A minibinder against S-adenosyl-L-homocysteine hydrolase

The binder covered a mostly helical surface of its target, S-adenosyl-L-homocysteine hydrolase, where nonpolar side chains lay among charged and polar ones beside a short loop. It was a 94-residue minibinder that met this surface mainly with a helix, a strand and their neighboring loops. All structures and outcomes described here were computed predictions, not laboratory measurements.

Target sequence, possibly a single domain: MKSIAKLAAVLAAVSTLATFPQTAIAGATDDAAKLRRLDIMLMVSSLRCRFGPDNFQADYSRFATNHSPTMGQAFRTMQADYVARMGPARAKKALDTVSVGMANQYGQGHPWLGCSELKAMTKDLAATQDRARLVAAADEVLADRPAQFASRR

Starting binder sequence: NKLKELIKDIEIEQILDSDDDGVNAALVFRYKGDDAKEKIEEAKKELQDIVKDDDDFDDVEIEDVVKDGDEWKVTVNFGSASQMFNFMRKYLFN

The predicted pose of the binder on its target:
Amino acid sequence: MKSIAKLAAVLAAVSTLATFPQTAIAGATDDAAKLRRLDIMLMVSSLRCRFGPDNFQADYSRFATNHSPTMGQAFRTMQADYVARMGPARAKKALDTVSVGMANQYGQGHPWLGCSELKAMTKDLAATQDRARLVAAADEVLADRPAQFASRR
Amino acid sequence: NKLKELIKDIEIEQILDSDDDGVNAALVFRYKGDDAKEKIEEAKKELQDIVKDDDDFDDVEIEDVVKDGDEWKVTVNFGSASQMFNFMRKYLFN
Repeated sequence: MKSIAKLAAVLAAVSTLATFPQTAIAGATDDAAKLRRLDIMLMVSSLRCRFGPDNFQADYSRFATNHSPTMGQAFRTMQADYVARMGPARAKKALDTVSVGMANQYGQGHPWLGCSELKAMTKDLAATQDRARLVAAADEVLADRPAQFASRR
Repeated sequence: NKLKELIKDIEIEQILDSDDDGVNAALVFRYKGDDAKEKIEEAKKELQDIVKDDDDFDDVEIEDVVKDGDEWKVTVNFGSASQMFNFMRKYLFN
């Protein structure tokens, strides 16, 4: 019974979302989007890195298991916000398009983090219980401007 | 699980794109070697068993095993990117 989920024939709005600053989304939704992007980035990177000496599939599996409720809640938060703004049909399309963008951004490699750094980070994040730390990590690894790191702490 | 063991040395490519008509989400399993056809056929069989037994993936389409240059491949087509990520999380990383 995946017929409802099969609204995938809908149009992509990726270009407008890709240029849209995250500050236009409420704080809870912004954090949720960061958490989802972090999860997607680690997942696709884990698959990419699995043939090298820094294979971290086990670490990602632990991260995914330990944070499954947090990641599920993040997705539902994004979904509710999109539904409220554009209705269920358009929300499903927009969420799927955004998820495609997130995965494609990192599927060919992270701009400045190699497999060894991603492994170390995934191990550390799998061990934390602190949601705010996950959001902070997402801010650091999803930034396009590494020179802005460390200014807050 | 059987799939995770079978694919330890199989390349997995994510195909994700979106256009005006919707989202395309697929995983391509490919292998090069003397036993590549047999290996990919075995992976396809396990993928078929998985989607048959899991209602969350009952609309997943698995294409025929085909030769692509010196590789053999099978493509799994998902109804959405989210479904693909859920499949990866549940069966590639579990």

In the starting model, the binder's third helix carried F85 and M88 against the target's M43, and paired R89 with the target's D39. Binder F93 followed in a loop. Along the binder's first strand, I12 and Q14 lay against target L47 and L16 against target V100, while the backbone of binder I7, K8 and I10 formed hydrogen bonds with target R50. Each variant was made from the best design so far, the incumbent, and compared with it. All changes were in the binder.

The first variant was L92F/F93V. L92, in the third helix, grazed the target's L47 and Q57. F93 rested against target M43, S46, L47, Q57 and Y60, with a backbone hydrogen bond to S61. Computed binding went down, and the starting design stayed the incumbent. V93 kept the hydrogen bond but lay only against Y60 and S61, while F92 leaned on L47 and binder S18 gained contact with target T97. Valine was probably too short to fill the space around M43, although the new ring at 92 may have shared the blame.

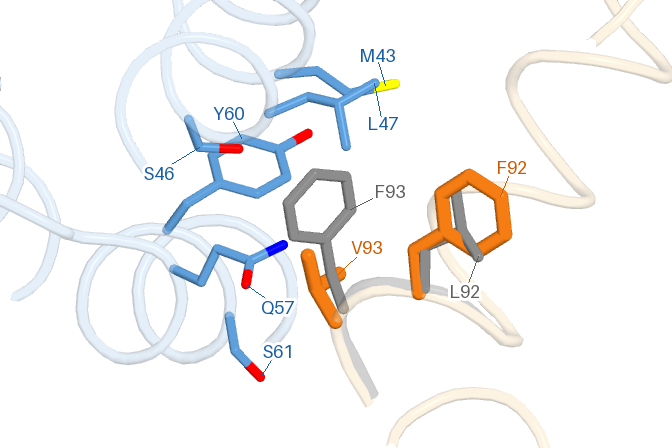
Binder changes L92F and F93V beside target M43, S46, L47, Q57, Y60 and S61, with old side chains in gray, new ones in orange and target residues in blue. Throughout, dashed lines are the polar contacts of just the one model drawn; the text goes by what most predictions agree on, which may be fewer bonds.

In D21N/R89N, the loop residue D21 had no lasting contact with the target, whereas R89 formed the salt bridge with target D39 and lay against A64. This variant was predicted to bind worse and was dropped. N89 only brushed target Y60 and A64, and N21 brushed K93. Asparagine is short and neutral, so losing arginine's reach and charge was the likeliest cause.

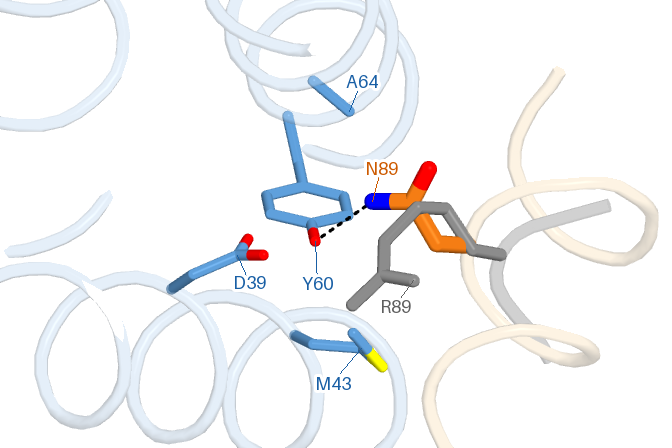
R89N with target D39, M43, Y60 and A64.

G22L/F85L changed a second-strand glycine that made no regular target contact, and a helical phenylalanine seated against target I40, M43, S99 and A103. The calculation disfavored the pair. L85 kept the other neighbors but lost A103, L22 found no partner, and binder V23 lost contact with target V100. The smaller side chain at 85 may have fitted less well, or replacing the flexible glycine may have disturbed the strand next to V23.

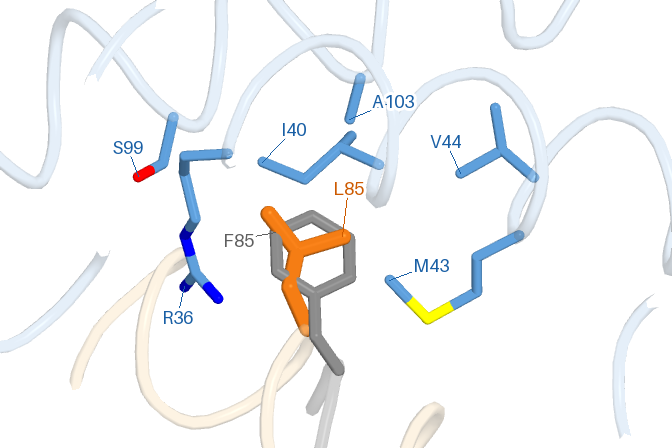
F85L among target R36, I40, M43, V44, S99 and A103.

Next came E71S/F93L. E71, in the fourth strand, did not engage the target, while F93 occupied the site lined by target M43, S46, L47, Q57 and Y60. The modelled interaction got stronger, and this variant became the incumbent, carrying both changes forward. L93 retained all those neighbors, though not the backbone hydrogen bond to S61, and S71 stayed out of contact. Leucine reaches farther than valine and is less bulky than phenylalanine, so it may have suited this site better than either. An indirect contribution from E71S could not be excluded.

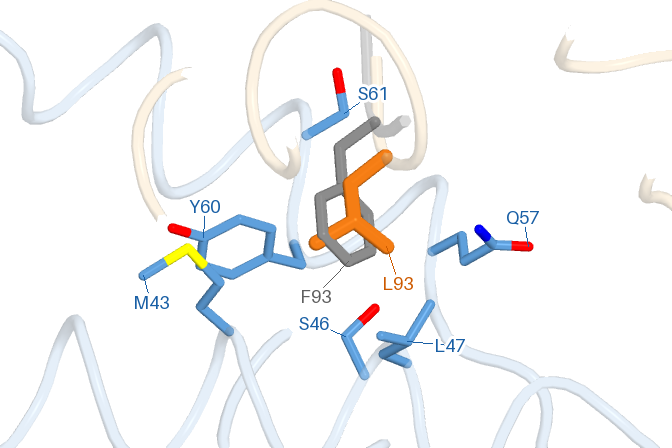
F93L with target M43, S46, L47, Q57, Y60 and S61.

I12L/A81K altered both the first strand, where I12 lay against target L47, and the third helix, where the backbone of A81 was hydrogen-bonded to target D96. Computed binding fell sharply, and the incumbent stood. The variant could not be placed reliably on the target, leaving no new contacts to interpret. Lysine may have crowded the helix's close approach to D96, or leucine may have suited the strand less well than isoleucine, but both ideas were conjecture.

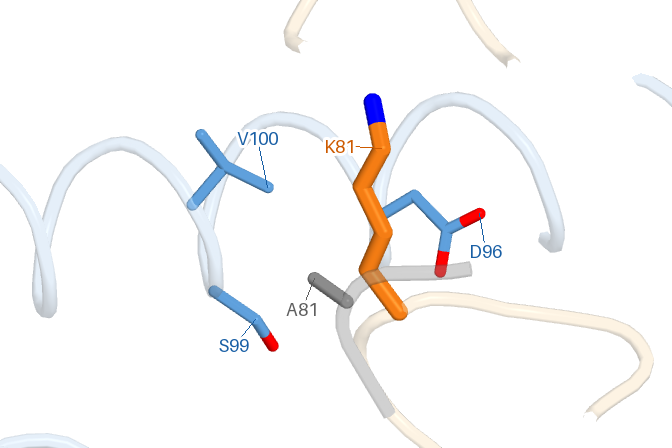
A81K near target D96, S99 and V100.

S82T/L92V changed residues toward opposite ends of the third helix. In the incumbent, both bonded to the target through their backbones, S82 to D96 and L92 to Q57. The calculation favored this variant, and it became the incumbent with both changes. T82 kept its backbone bond, added hydrogen bonds to target R36 and D96, and touched F75. V92 preserved the bond to Q57. Threonine offers a hydroxyl for polar partners and a methyl for a nearby ring, a plausible match for this mixed site. The new contacts pointed to S82T, though it was not tested alone.

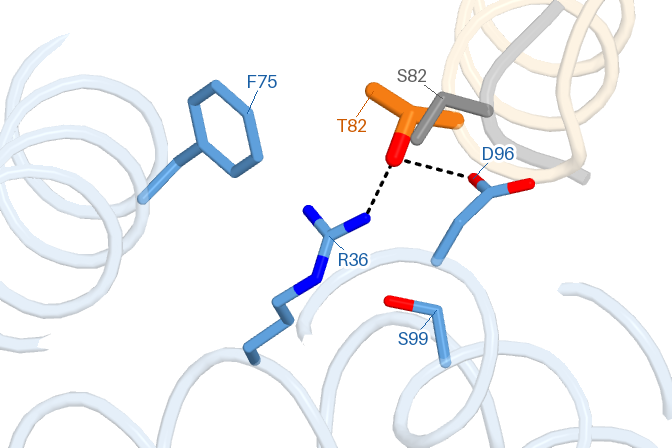
S82T with target R36, F75, D96 and S99.

In I12V/Q14I, both changes fell in the first strand, where I12 contacted target L47 and Q14 contacted V44 and L47. The modelled interaction got weaker, so neither was kept. V12 and I14 touched the same target residues as their predecessors, and the contacts did not explain the loss. Putting a nonpolar side chain beside nonpolar neighbors was not enough to improve the prediction.

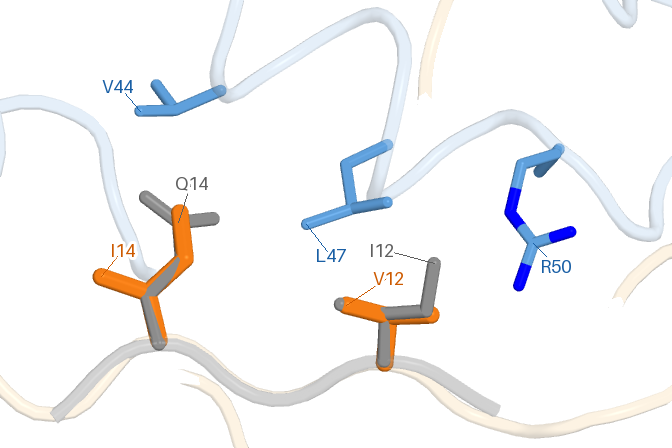
I12V and Q14I beside target V44, L47 and R50.

D21G/R89Y replaced a loop aspartate that grazed target K93, along with the arginine that paired with D39 and now lay against both M43 and A64. The variant was predicted to bind much worse and was discarded. Y89 retained only A64, G21 made no lasting contact, and binder T82 lost its hydrogen bond to target R36. Tyrosine is large but uncharged, and probably could not make up for the salt bridge. Glycine may also have loosened the loop.

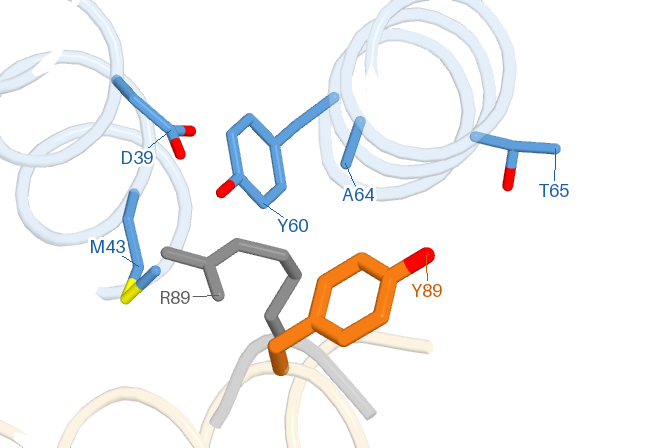
R89Y with target D39, M43, Y60, A64 and T65.

I12V/D19S again shortened the isoleucine lying against target L47, this time with a change to D19, a first-strand residue that just reached target K93. Computed binding was essentially unchanged, and the incumbent remained. V12 still contacted L47, while S19 no longer reached the target. Valine thus seemed tolerated at 12, which suggested that Q14I had been the costly part of I12V/Q14I.

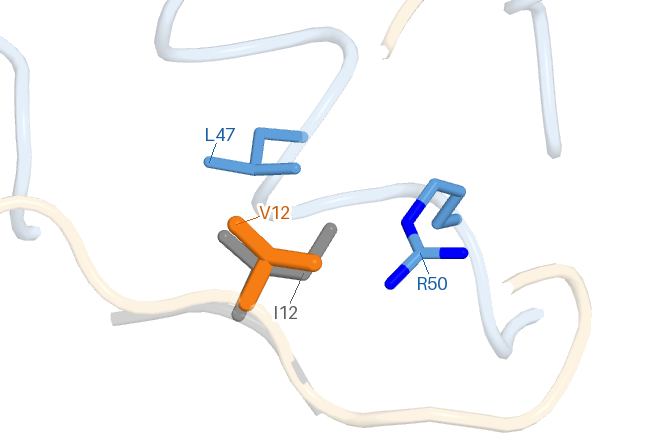
I12V near target L47 and R50.

E11N/S80G involved marginal contacts: E11, in the first strand, brushed target F51, and S80, in the loop before the third helix, brushed D96. The calculation neither favored nor disfavored the variant, and it was not adopted. N11 and G80 made the same light contacts. Binder A81 settled against target D96, while binder V23 lost V100. Neither original side chain appeared to contribute much.

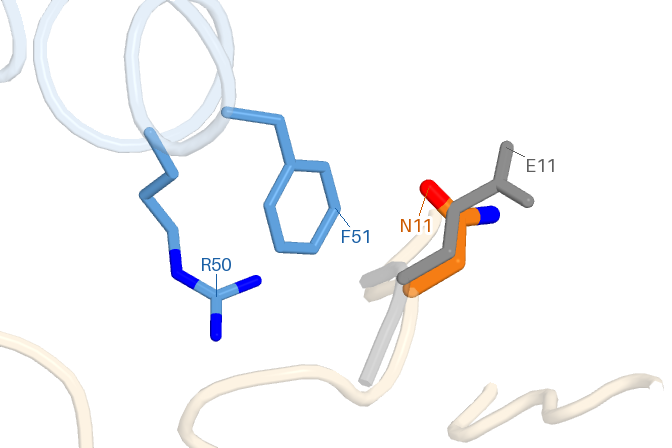
E11N beside target R50 and F51.

In L16M/S80D, the strand residue L16 had rested on target V100 with a backbone hydrogen bond to N104, and S80 had lightly touched D96. The modelled interaction became much weaker, and the incumbent was retained. M16 contacted V100 and A103 but lost the bond to N104. D80 formed a salt bridge with target K92, yet pressed its negative charge close to D96. Binder Q14 also lost target V44, and T82 lost its bond to R36. Since glycine had been tolerated at 80, charge repulsion was a more plausible problem than removal of the serine, although the lost bond at 16 could have mattered as well.

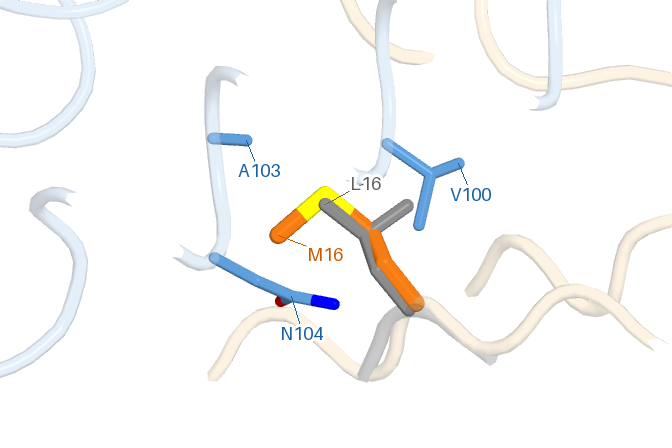
L16M with target V100, A103 and N104.

T82I/F85G changed two well-connected helix residues. T82 was hydrogen-bonded to target R36 and D96 and touched F75, while F85 lay against I40, M43, S99 and A103. Computed binding stayed about level, so the incumbent held. I82 kept only the backbone bond to D96 but nestled against target F75, L95 and D96, and G85 merely grazed M43. The contacts did not readily explain how so large a loss was tolerated. Nonpolar contact at 82 may have compensated, or the ring may have mattered less than it appeared to. The earlier G22L/F85L result therefore could not simply be blamed on a smaller residue at 85.

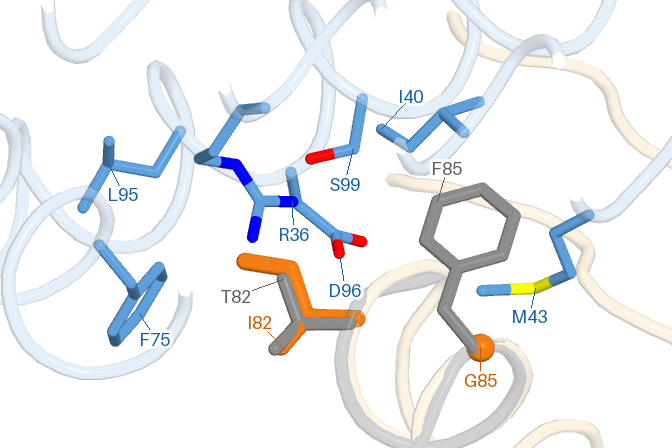
T82I and F85G among target R36, I40, M43, F75, L95, D96 and S99.

D9K/R89Y reversed the charge of a loop residue that brushed target R50 and F51, and again replaced the arginine contacting D39, M43 and A64. Computed binding went down, and the changes were set aside. K9 grazed only F51. As before, Y89 kept just A64, and binder T82 lost its bond to target R36. The same losses with a different partner change strengthened the case for arginine at 89, though a lysine near R50 could have added a penalty.

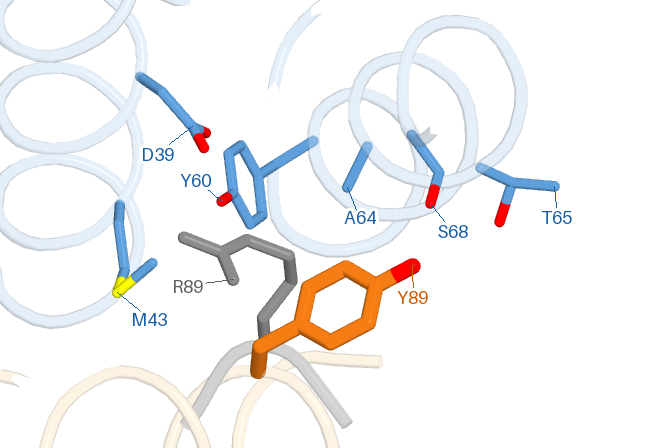
R89Y with target D39, M43, Y60, A64, T65 and S68.

D17W/F85V exchanged a first-strand aspartate that lightly touched target V100, together with the phenylalanine against I40, M43, S99 and A103. The calculation strongly disfavored this variant, and it was rejected. No dependable binding arrangement emerged, so contacts offered no explanation. Tryptophan may have been too bulky at 17, or valine, a poor helix former, may have distorted the helix. Lost bulk at 85 was a doubtful explanation by itself, given the result with glycine.

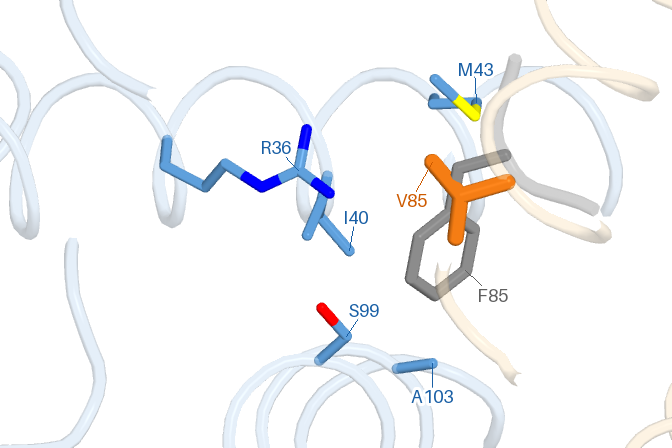
F85V near target R36, I40, M43, S99 and A103.

D20E/V92I lengthened two residues that bonded through their backbones, the loop residue D20 to target K93 and the helix residue V92 to Q57. The variant was predicted to bind about equally well, and the incumbent stayed. E20 and I92 kept those same hydrogen bonds, probably because modest side-chain changes left the backbone in place.

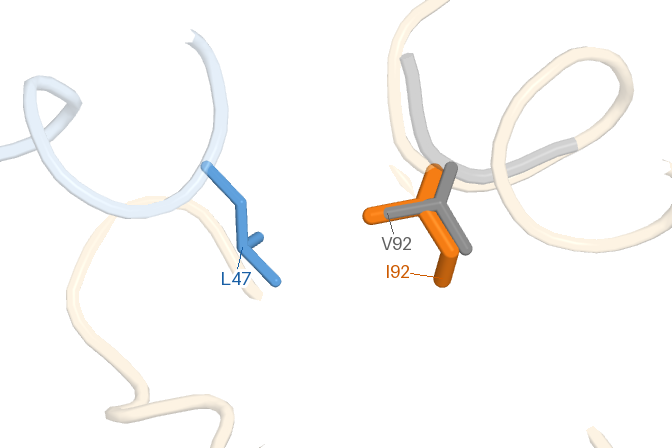
V92I beside target L47.

The best design overall was the incumbent carrying E71S/S82T/L92V/F93L. It was predicted to bind far better than the starting design, and its interface was modelled with confidence.

Final binder sequence: NKLKELIKDIEIEQILDSDDDGVNAALVFRYKGDDAKEKIEEAKKELQDIVKDDDDFDDVEIEDVVKDGDSWKVTVNFGSATQMFNFMRKYVLN

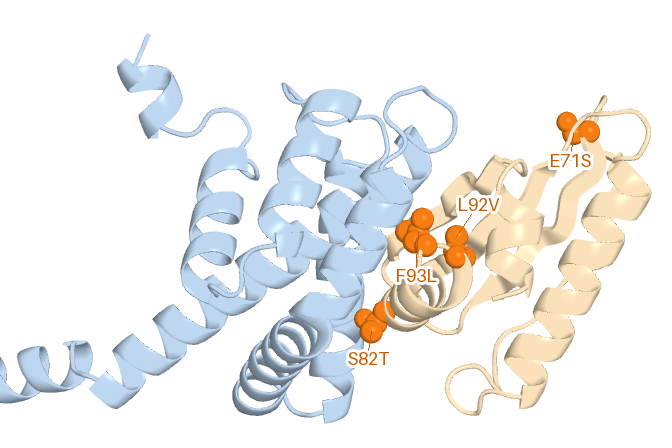
The final complex, with the target in pale blue, the binder in pale orange and side chains that differ from the start as orange spheres.

On this target, the predictions favored leucine at binder position 93 to fill the site around target M43, L47 and Y60, and arginine at 89 to pair with target D39. At 82 they favored threonine, which could bond to target R36 and D96 while touching F75, although isoleucine was tolerated alongside G85. Phenylalanine at 85 covered target I40, M43, S99 and A103, but was not shown to be essential. Valine or isoleucine served at 92. Along the binder's first strand, the predictions supported isoleucine or valine at 12 against target L47, glutamine at 14 and leucine at 16, with the backbone hydrogen bonds to target R50 and N104 preserved.

The calculations argued against neutral replacements at binder position 89, valine at 93, isoleucine at 14 and a negative charge at 80 beside target D96. Large additions at 17, 22, 81 and 92 also appeared only in disfavored variants. Because every variant carried paired changes, these preferences remained inferences, best supported where a pattern recurred, as it did for R89.